# A nanobody against a sigma-70 region 2 protein

The starting design was a 112-residue nanobody that sat across the helices of its target, an RNA polymerase sigma-70 region 2 domain-containing protein from a termite gut metagenome.

Target sequence, possibly one domain of the protein: MNKPVEQNNIAKLIAEYQPRLKAFIRQRVSNKEDVEDILQDVFYQLIKAAENTLNPIEQVTAWLYKVTRNTTYQSWNNKT

Starting nanobody: EVQLVESGGGLVQAGGSLRLSCVASGIDSGLKDVAWYRQPPGNERDWVATIIKDILFYADSVKGRFTVSRDNAKNTLYLQMNSLEPEDTATYYCWDYVRDIWGQGTLVTVSS

In silico complex, binder last:
């Protein structure tokens, strides 16, 4: 098993998905700081999940959007 | 306007050390979500290290030699580079990946 946090895998995922996930969040959240906080939480969860294994890109994409939806929803509820 | 400025680059002998700085201006919340990248001459950008919240990650090629630290009062992130090798020669960038802001880079040259 390769190391879970191999050199460029996590960094490549962050670079690839940062603009896509940010756009997804902004469709639901207008406050800039809230968007940034949600995106930080998503990437934090990616890093924690990746410490053990690397997933195929297809699984990682679906996983990232699922986590992003859930994190966005939780952030909205916490403000209510 | 948020800006990132790297500094501390220069010419150093193999085995030497340098400390790079990435200073943020135009925002009070600081540098919470930053990655260091480097671009060797004529090559693609390579990831070096990332800080998110209090967790630090390093590329295998720099682990044990490079250390990231943060001074929140100065909105500054540091990259301490020890045991430098010629392969570490590159322009080093900091990237606020949440805000999608890159610095302009600082050149590090490691001579044999």
């Amino acid at each position: 098993m390769n190391k879970p946090v191999e050199q460029n895998n996590i960094a490549k995922l962050i670079a690839e998905y940062q603009p896509r996930l940010k756009a997804f969040i902004r469709q639901r959240v207008s406050n800039k700081e809230d968007v940034e906080d949600i995106l930080q939480d998503v990437f934090y969860q990616l890093i924690k999940a990746a410490e053990n294994t690397l997933n195929p890109i297809e699984q990682v994409t679906a996983w990232l959007y699922k986590v992003t939806r859930n994190t966005t929803y939780q952030s909205w509820n916490n403000k209510t | 306007e948020v800006q990132l400025v790297e500094s501390g680059g220069g010419l150093v002998q193999a085995g030497g050390s340098l400390r790079l700085s990435c200073v943020a201006s135009g925002i009070d919340s600081g540098l919470k979500d930053v990655a260091w990248y480097r671009q060797p001459p004529g090559n693609e950008r390579d990831w070096v290290a990332t800080i998110i919240k209090d967790i630090l990650f390093y590329a295998d090629s720099v682990k044990g030699r490079f250390t990231v630290s943060r001074d929140n009062a100065k909105n500054t992130l540091y990259l301490q580079m020890n045991s430098l090798e010629p392969e570490d020669t590159a322009t080093y960038y900091c990237w606020d990946y949440v805000r999608d802001i890159w610095g302009q880079g600082t050149l590090v040259t490691v001579s044999s």

All structures and binding effects here were computed, and would need experiments to confirm them. Numbering runs sequentially along each chain, without an antibody scheme, and residues belong to the nanobody unless marked as the target's.

CDR2 lay against target Phe43, Tyr44 and Ile47. CDR3 reached from target Ile14 and Gln18 to target Glu36, which formed a salt bridge with Arg99. Asp33 in CDR1 hydrogen-bonded to target Gln40, and framework Trp47 rested on target Gln7, Asn8 and Ala11. Each candidate was made from the best design up to that point, called the parent sequence.

## The hydrophobic surface under CDR2 and CDR3

The Ile52→Gly + Tyr97→Phe + Asp100→Glu candidate was predicted to associate far less readily than the parent sequence. Ile52 had covered target Phe43, Tyr44 and Ile47, Tyr97 had met target Ile14 and Phe43, and Asp100 had touched target Gln18. The candidate could not be placed reliably. Glycine may have left a hole in the packing, but no single edit could be blamed.

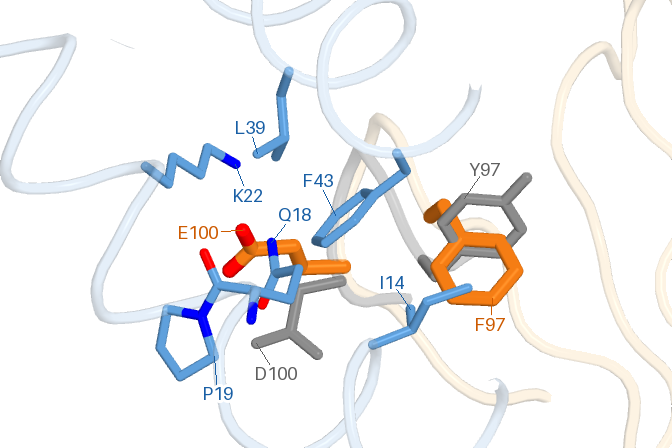
Tyr97→Phe and Asp100→Glu overlaid on the parent pose near target Ile14, Gln18 and Phe43, with old side chains gray, new ones orange and target residues blue. Only one of the repeated predictions is pictured each time, with dashes for its possible hydrogen bonds; only those that persist from model to model count as bonds in the text.

All told, Phe57→Asn + Ala59→Tyr + Val98→Leu was expected to bind more weakly. Phe57 had rested on target Ile47 and Val98 on target Glu36 and Gln40, while Ala59 had no lasting contact. Polar asparagine may have suited target Ile47 poorly, though three edits and an uncertain pose left the cause open.

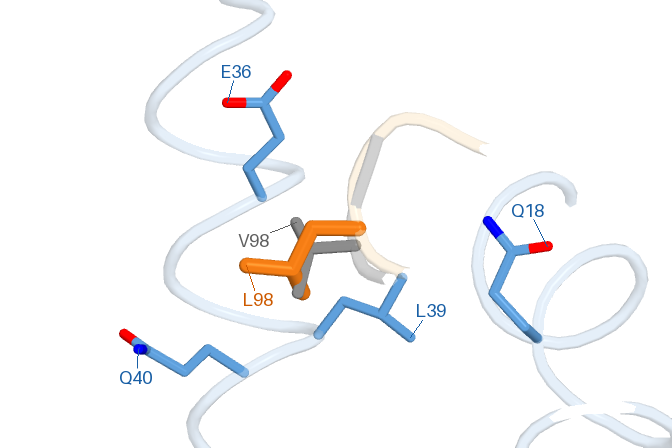
Val98→Leu near target Glu36, Leu39 and Gln40.

For Phe57→Leu, the verdict was a predicted gain. Leucine kept the contact with target Ile47 and added target Gln7 and Ile10, suggesting that a branched chain fitted there better than a flat ring. Elsewhere, Lys32 gained a salt bridge to target Asp37, and Asp54 a hydrogen bond to target Tyr44. This candidate became the parent sequence.

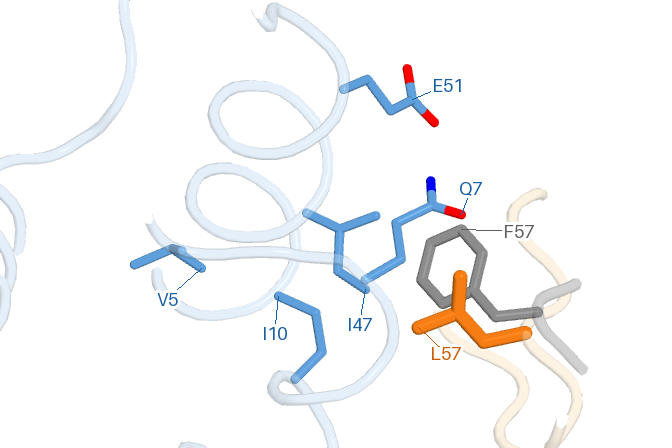
Phe57→Leu near target Gln7, Ile10 and Ile47.

## The edges of CDR2 and CDR1

Lys53→Arg was modelled to associate about as readily as the parent sequence and was not kept. Both cations formed a salt bridge with target Asp41 and leaned on target Tyr44, so they probably did much the same job.

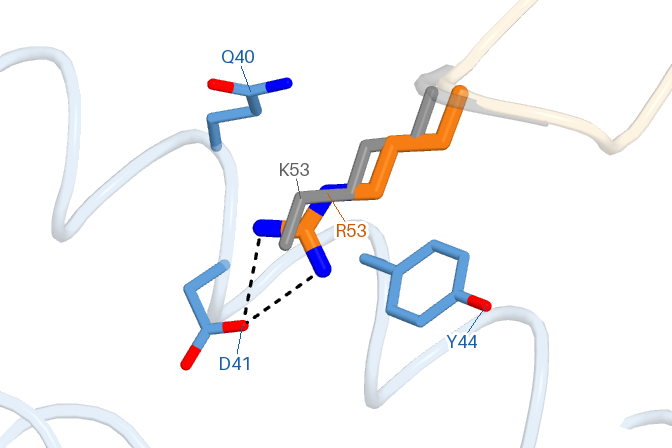
Lys53→Arg beside target Gln40, Asp41 and Tyr44.

On balance, Ile55→Val made little difference to predicted binding, and isoleucine stayed. The shorter valine held target Ile47 but lost target Tyr44 and Lys48, which suggested that those two contacts added little.

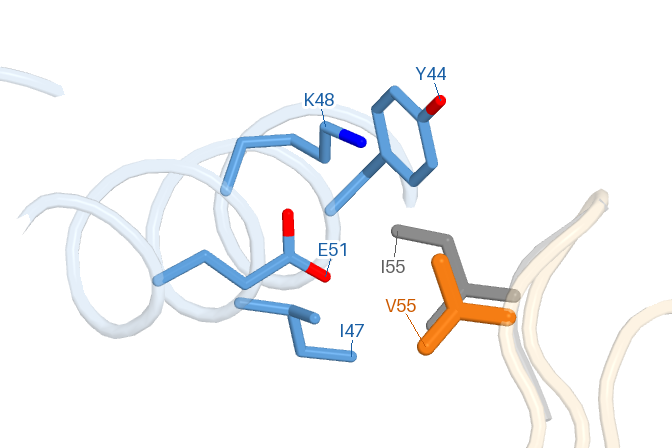
Ile55→Val beside target Tyr44, Ile47 and Lys48.

Ser29→Val drew a neutral computed verdict and was set aside. Neither residue touched the target consistently. The salt bridges from Lys32 to target Asp37 and from Lys53 to target Asp41 disappeared at no evident cost.

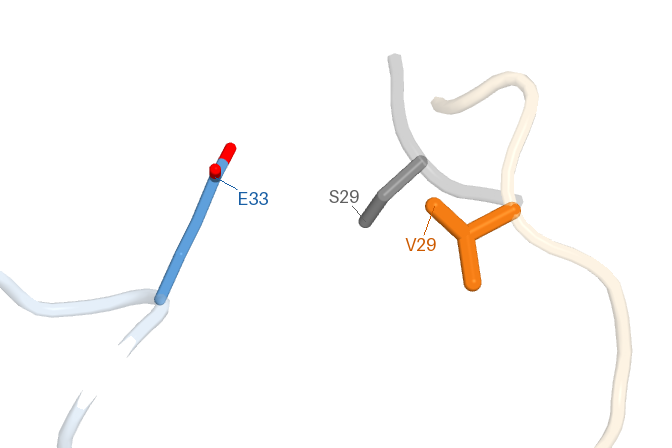
Ser29→Val near target Glu33.

## CDR3 and the CDR2 rim

Tyr97→Phe was predicted to associate more readily and was carried forward. The ring still lay on target Ile14 and Phe43, and the backbone still hydrogen-bonded to target Gln18. Ile52 gained contact with target Gln40, while Lys32 lost its bridge to target Asp37. Shedding the hydroxyl plausibly made the ring easier to bury among nonpolar neighbours.

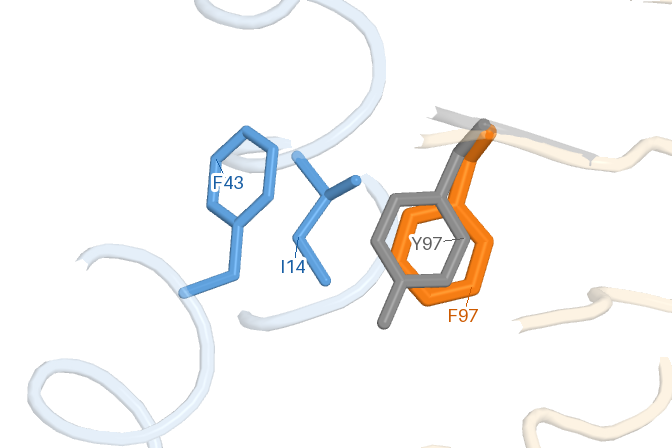
Tyr97→Phe against target Ile14 and Phe43.

Taken together, Trp95→Ala + Arg99→Phe + Asp100→Glu was expected to bind far more weakly. It removed the ring lying on target Ala15 and the charge paired with target Glu36, and lengthened the side chain at target Gln18. No dependable pose emerged, and the three effects could not be separated.

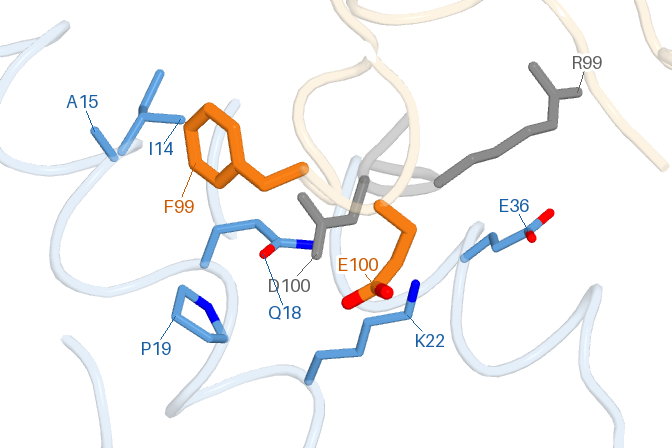
Arg99→Phe and Asp100→Glu overlaid on the parent pose near target Gln18, Lys22 and Glu36.

For Ile55→Val, now alongside Phe97, the computed verdict was neutral. Valine retained target Tyr44 and Ile47 and gave up only target Lys48. The parent sequence stood.

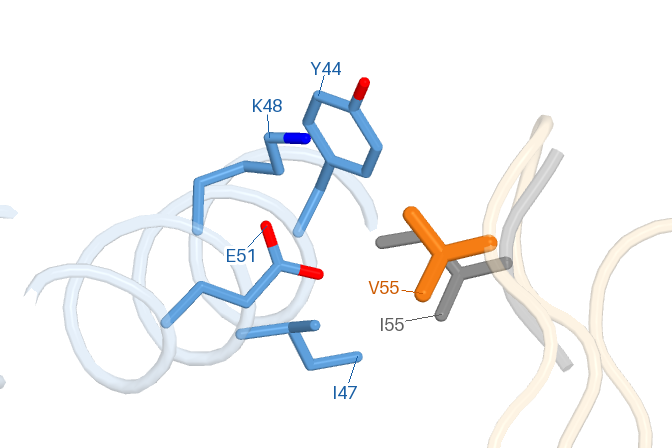
Ile55→Val near target Tyr44, Ile47, Lys48 and Glu51.

Val98→Ile was modelled to associate more readily and joined the parent sequence. Valine had reached target Glu36 and Gln40. Isoleucine also reached target Leu39 and Phe43, and its backbone hydrogen-bonded to target Gln18 and Lys22. The extra carbon probably filled spare hydrophobic space and helped seat the loop.

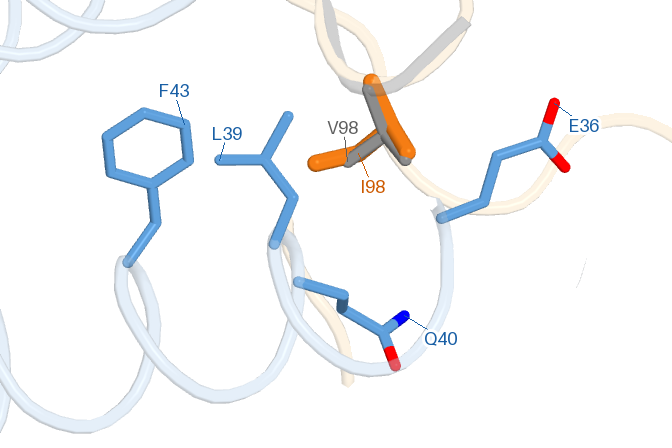
Val98→Ile among target Glu36, Leu39, Gln40 and Phe43.

## CDR1 and CDR2 along the acidic helix

All told, Asp28→Thr + Val34→Met + Lys53→Arg was predicted to bind more strongly, and all three edits were kept. Positions 28 and 34 had no lasting target contact before or after. Arg53 kept lysine's packing on target Tyr44 and traded target Gln40 for a salt bridge with target Asp41. Ser29 and Lys32 engaged target Glu33, although hydrogen bonds from Asp33 to target Gln40 and from Ile98 to target Gln18 were lost. Removing a negative charge may have eased CDR1 toward this acidic surface, but only Lys53→Arg had been tested alone, with a neutral result in an earlier parent sequence.

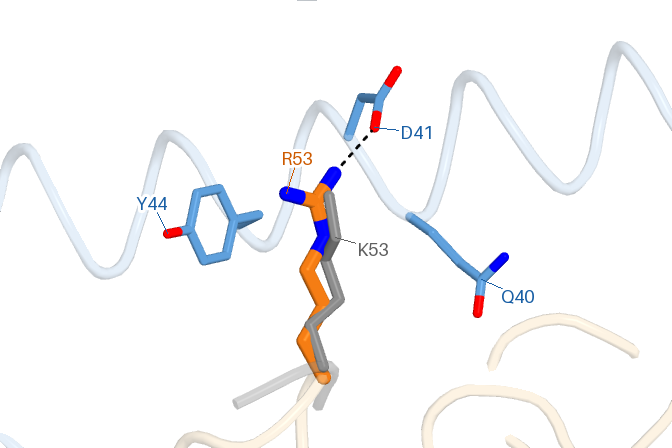
Lys53→Arg with target Gln40, Asp41 and Tyr44.

In this background, Ile55→Val was expected to associate about as readily as the parent sequence and again was not adopted. It lost target Tyr44 but held target Ile47, the one contact that valine preserved every time.

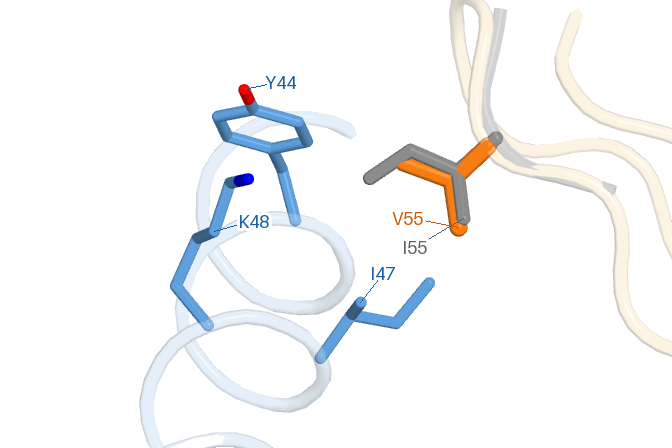
Ile55→Val facing target Tyr44, Ile47 and Lys48.

## The ring and charges of CDR3

For Phe97→His, the verdict was a predicted loss. Histidine still touched target Ile14 and Phe43, and the backbones of residues 97 and 98 regained hydrogen bonds to target Gln18. Those bonds apparently did not repay the cost of burying a polar ring.

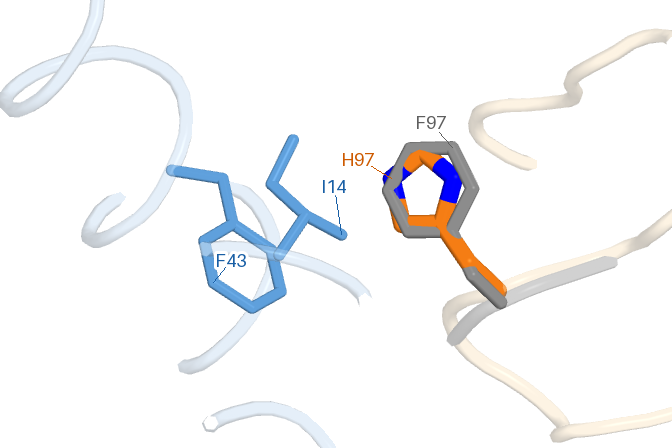
Phe97→His against target Ile14 and Phe43.

Ser29→Gly + Arg99→Asp + Asp100→Ser was modelled to associate far less readily. Ser29 had hydrogen-bonded to target Glu33 and Asp100 to target Gln18, while Arg99 had only grazed target Lys22 and Glu36. Aspartate at 99 may have been repelled by target Glu36, but the pose was too uncertain to tell.

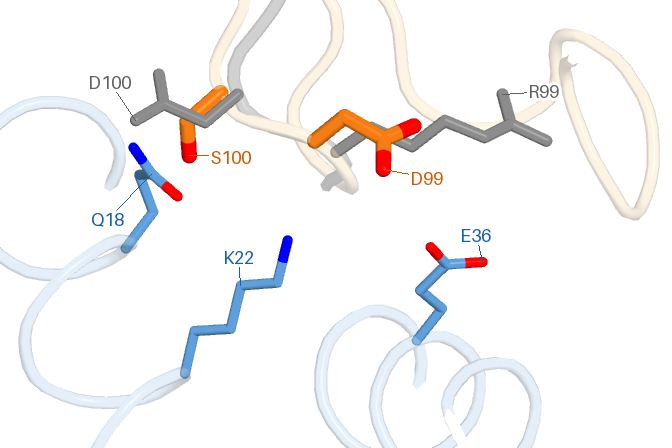
Arg99→Asp and Asp100→Ser overlaid on the parent pose near target Gln18, Lys22 and Glu36.

Overall, Arg99→Asn alone was predicted to bind far more weakly. Both side chains merely brushed target Lys22 and Glu36, so their own contacts did not explain the drop. Farther away, Ser29 and Lys32 let go of target Glu33. Arginine's charge may have attracted the acidic helix or steadied the loops, which would fit the poor showing of every candidate that replaced it.

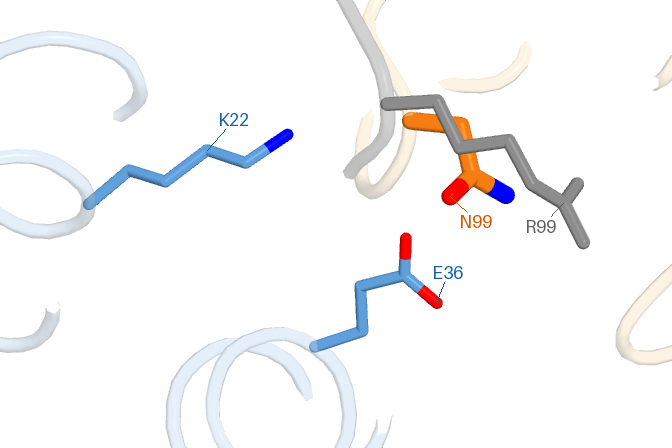
Arg99→Asn near target Lys22 and Glu36.

Phe97→Trp came out as a computed loss. The larger ring kept target Ile14 and Phe43, but Ile98 lost target Phe43, and contacts around target Gln40 were rearranged. Tryptophan probably crowded its neighbour.

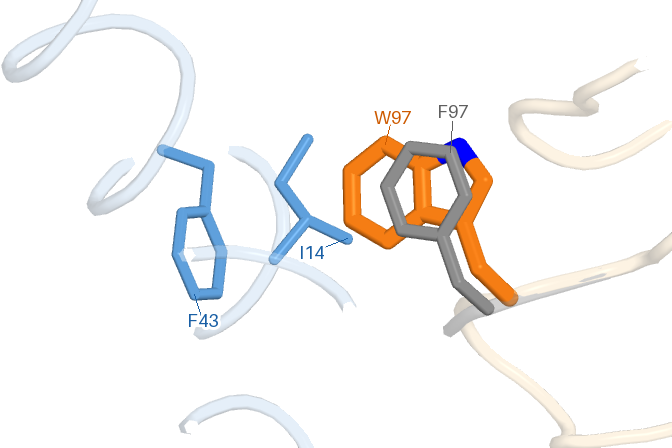
Phe97→Trp against target Ile14 and Phe43.

Ile52→Val + Arg53→Leu + Phe97→Ile was expected to associate less readily. Val52 no longer reached target Phe43, Leu53 could not pair with target Asp41, and Lys32 lost its bridges to target Glu33 and Glu36. Ile97 still met target Ile14 and Phe43. Both thinner packing and lost charge pairs may have contributed.

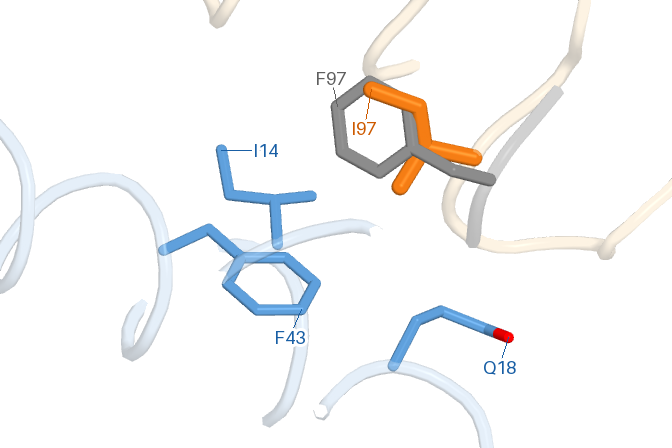
Phe97→Ile near target Ile14, Gln18 and Phe43.

## The whole interface

The best design carried Asp28→Thr + Val34→Met + Lys53→Arg + Phe57→Leu + Tyr97→Phe + Val98→Ile. Its interface was modelled with confidence, and it was predicted to bind far better than the starting design.

Final nanobody: EVQLVESGGGLVQAGGSLRLSCVASGITSGLKDMAWYRQPPGNERDWVATIIRDILLYADSVKGRFTVSRDNAKNTLYLQMNSLEPEDTATYYCWDFIRDIWGQGTLVTVSS

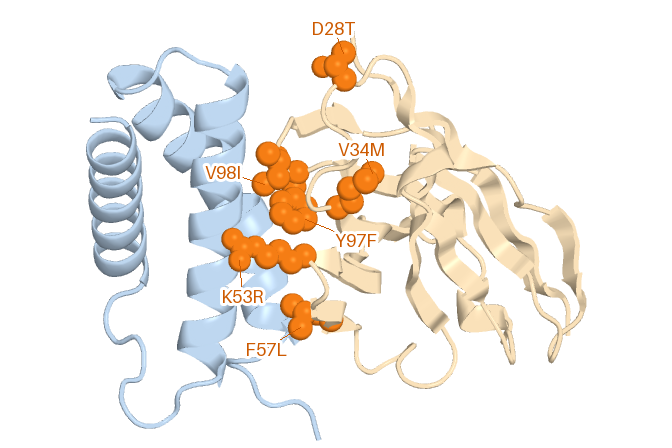
The final complex, with the target pale blue, the nanobody pale orange and side chains that differ from the start as orange spheres.

The predictions favored closely fitted hydrophobic side chains at the centre: Ile52 on target Phe43, Tyr44 and Ile47, Leu57 on target Ile10 and Ile47, Phe97 on target Ile14 and Phe43, and Ile98 reaching target Leu39 and Phe43. Position 55 accepted either isoleucine or valine.

Around that centre, they favored positive charge facing the target's acidic helix, most clearly Arg99 despite its slight direct contact. Lys32 and Arg53 supplied salt bridges, though lysine had served about as well at 53. Trp47, Trp95 and Asp100 stayed in contact but were never tested singly. The predictions argued against a polar or oversized ring at 97, against replacing Arg99 and, less certainly, against cutting back Ile52 or Trp95.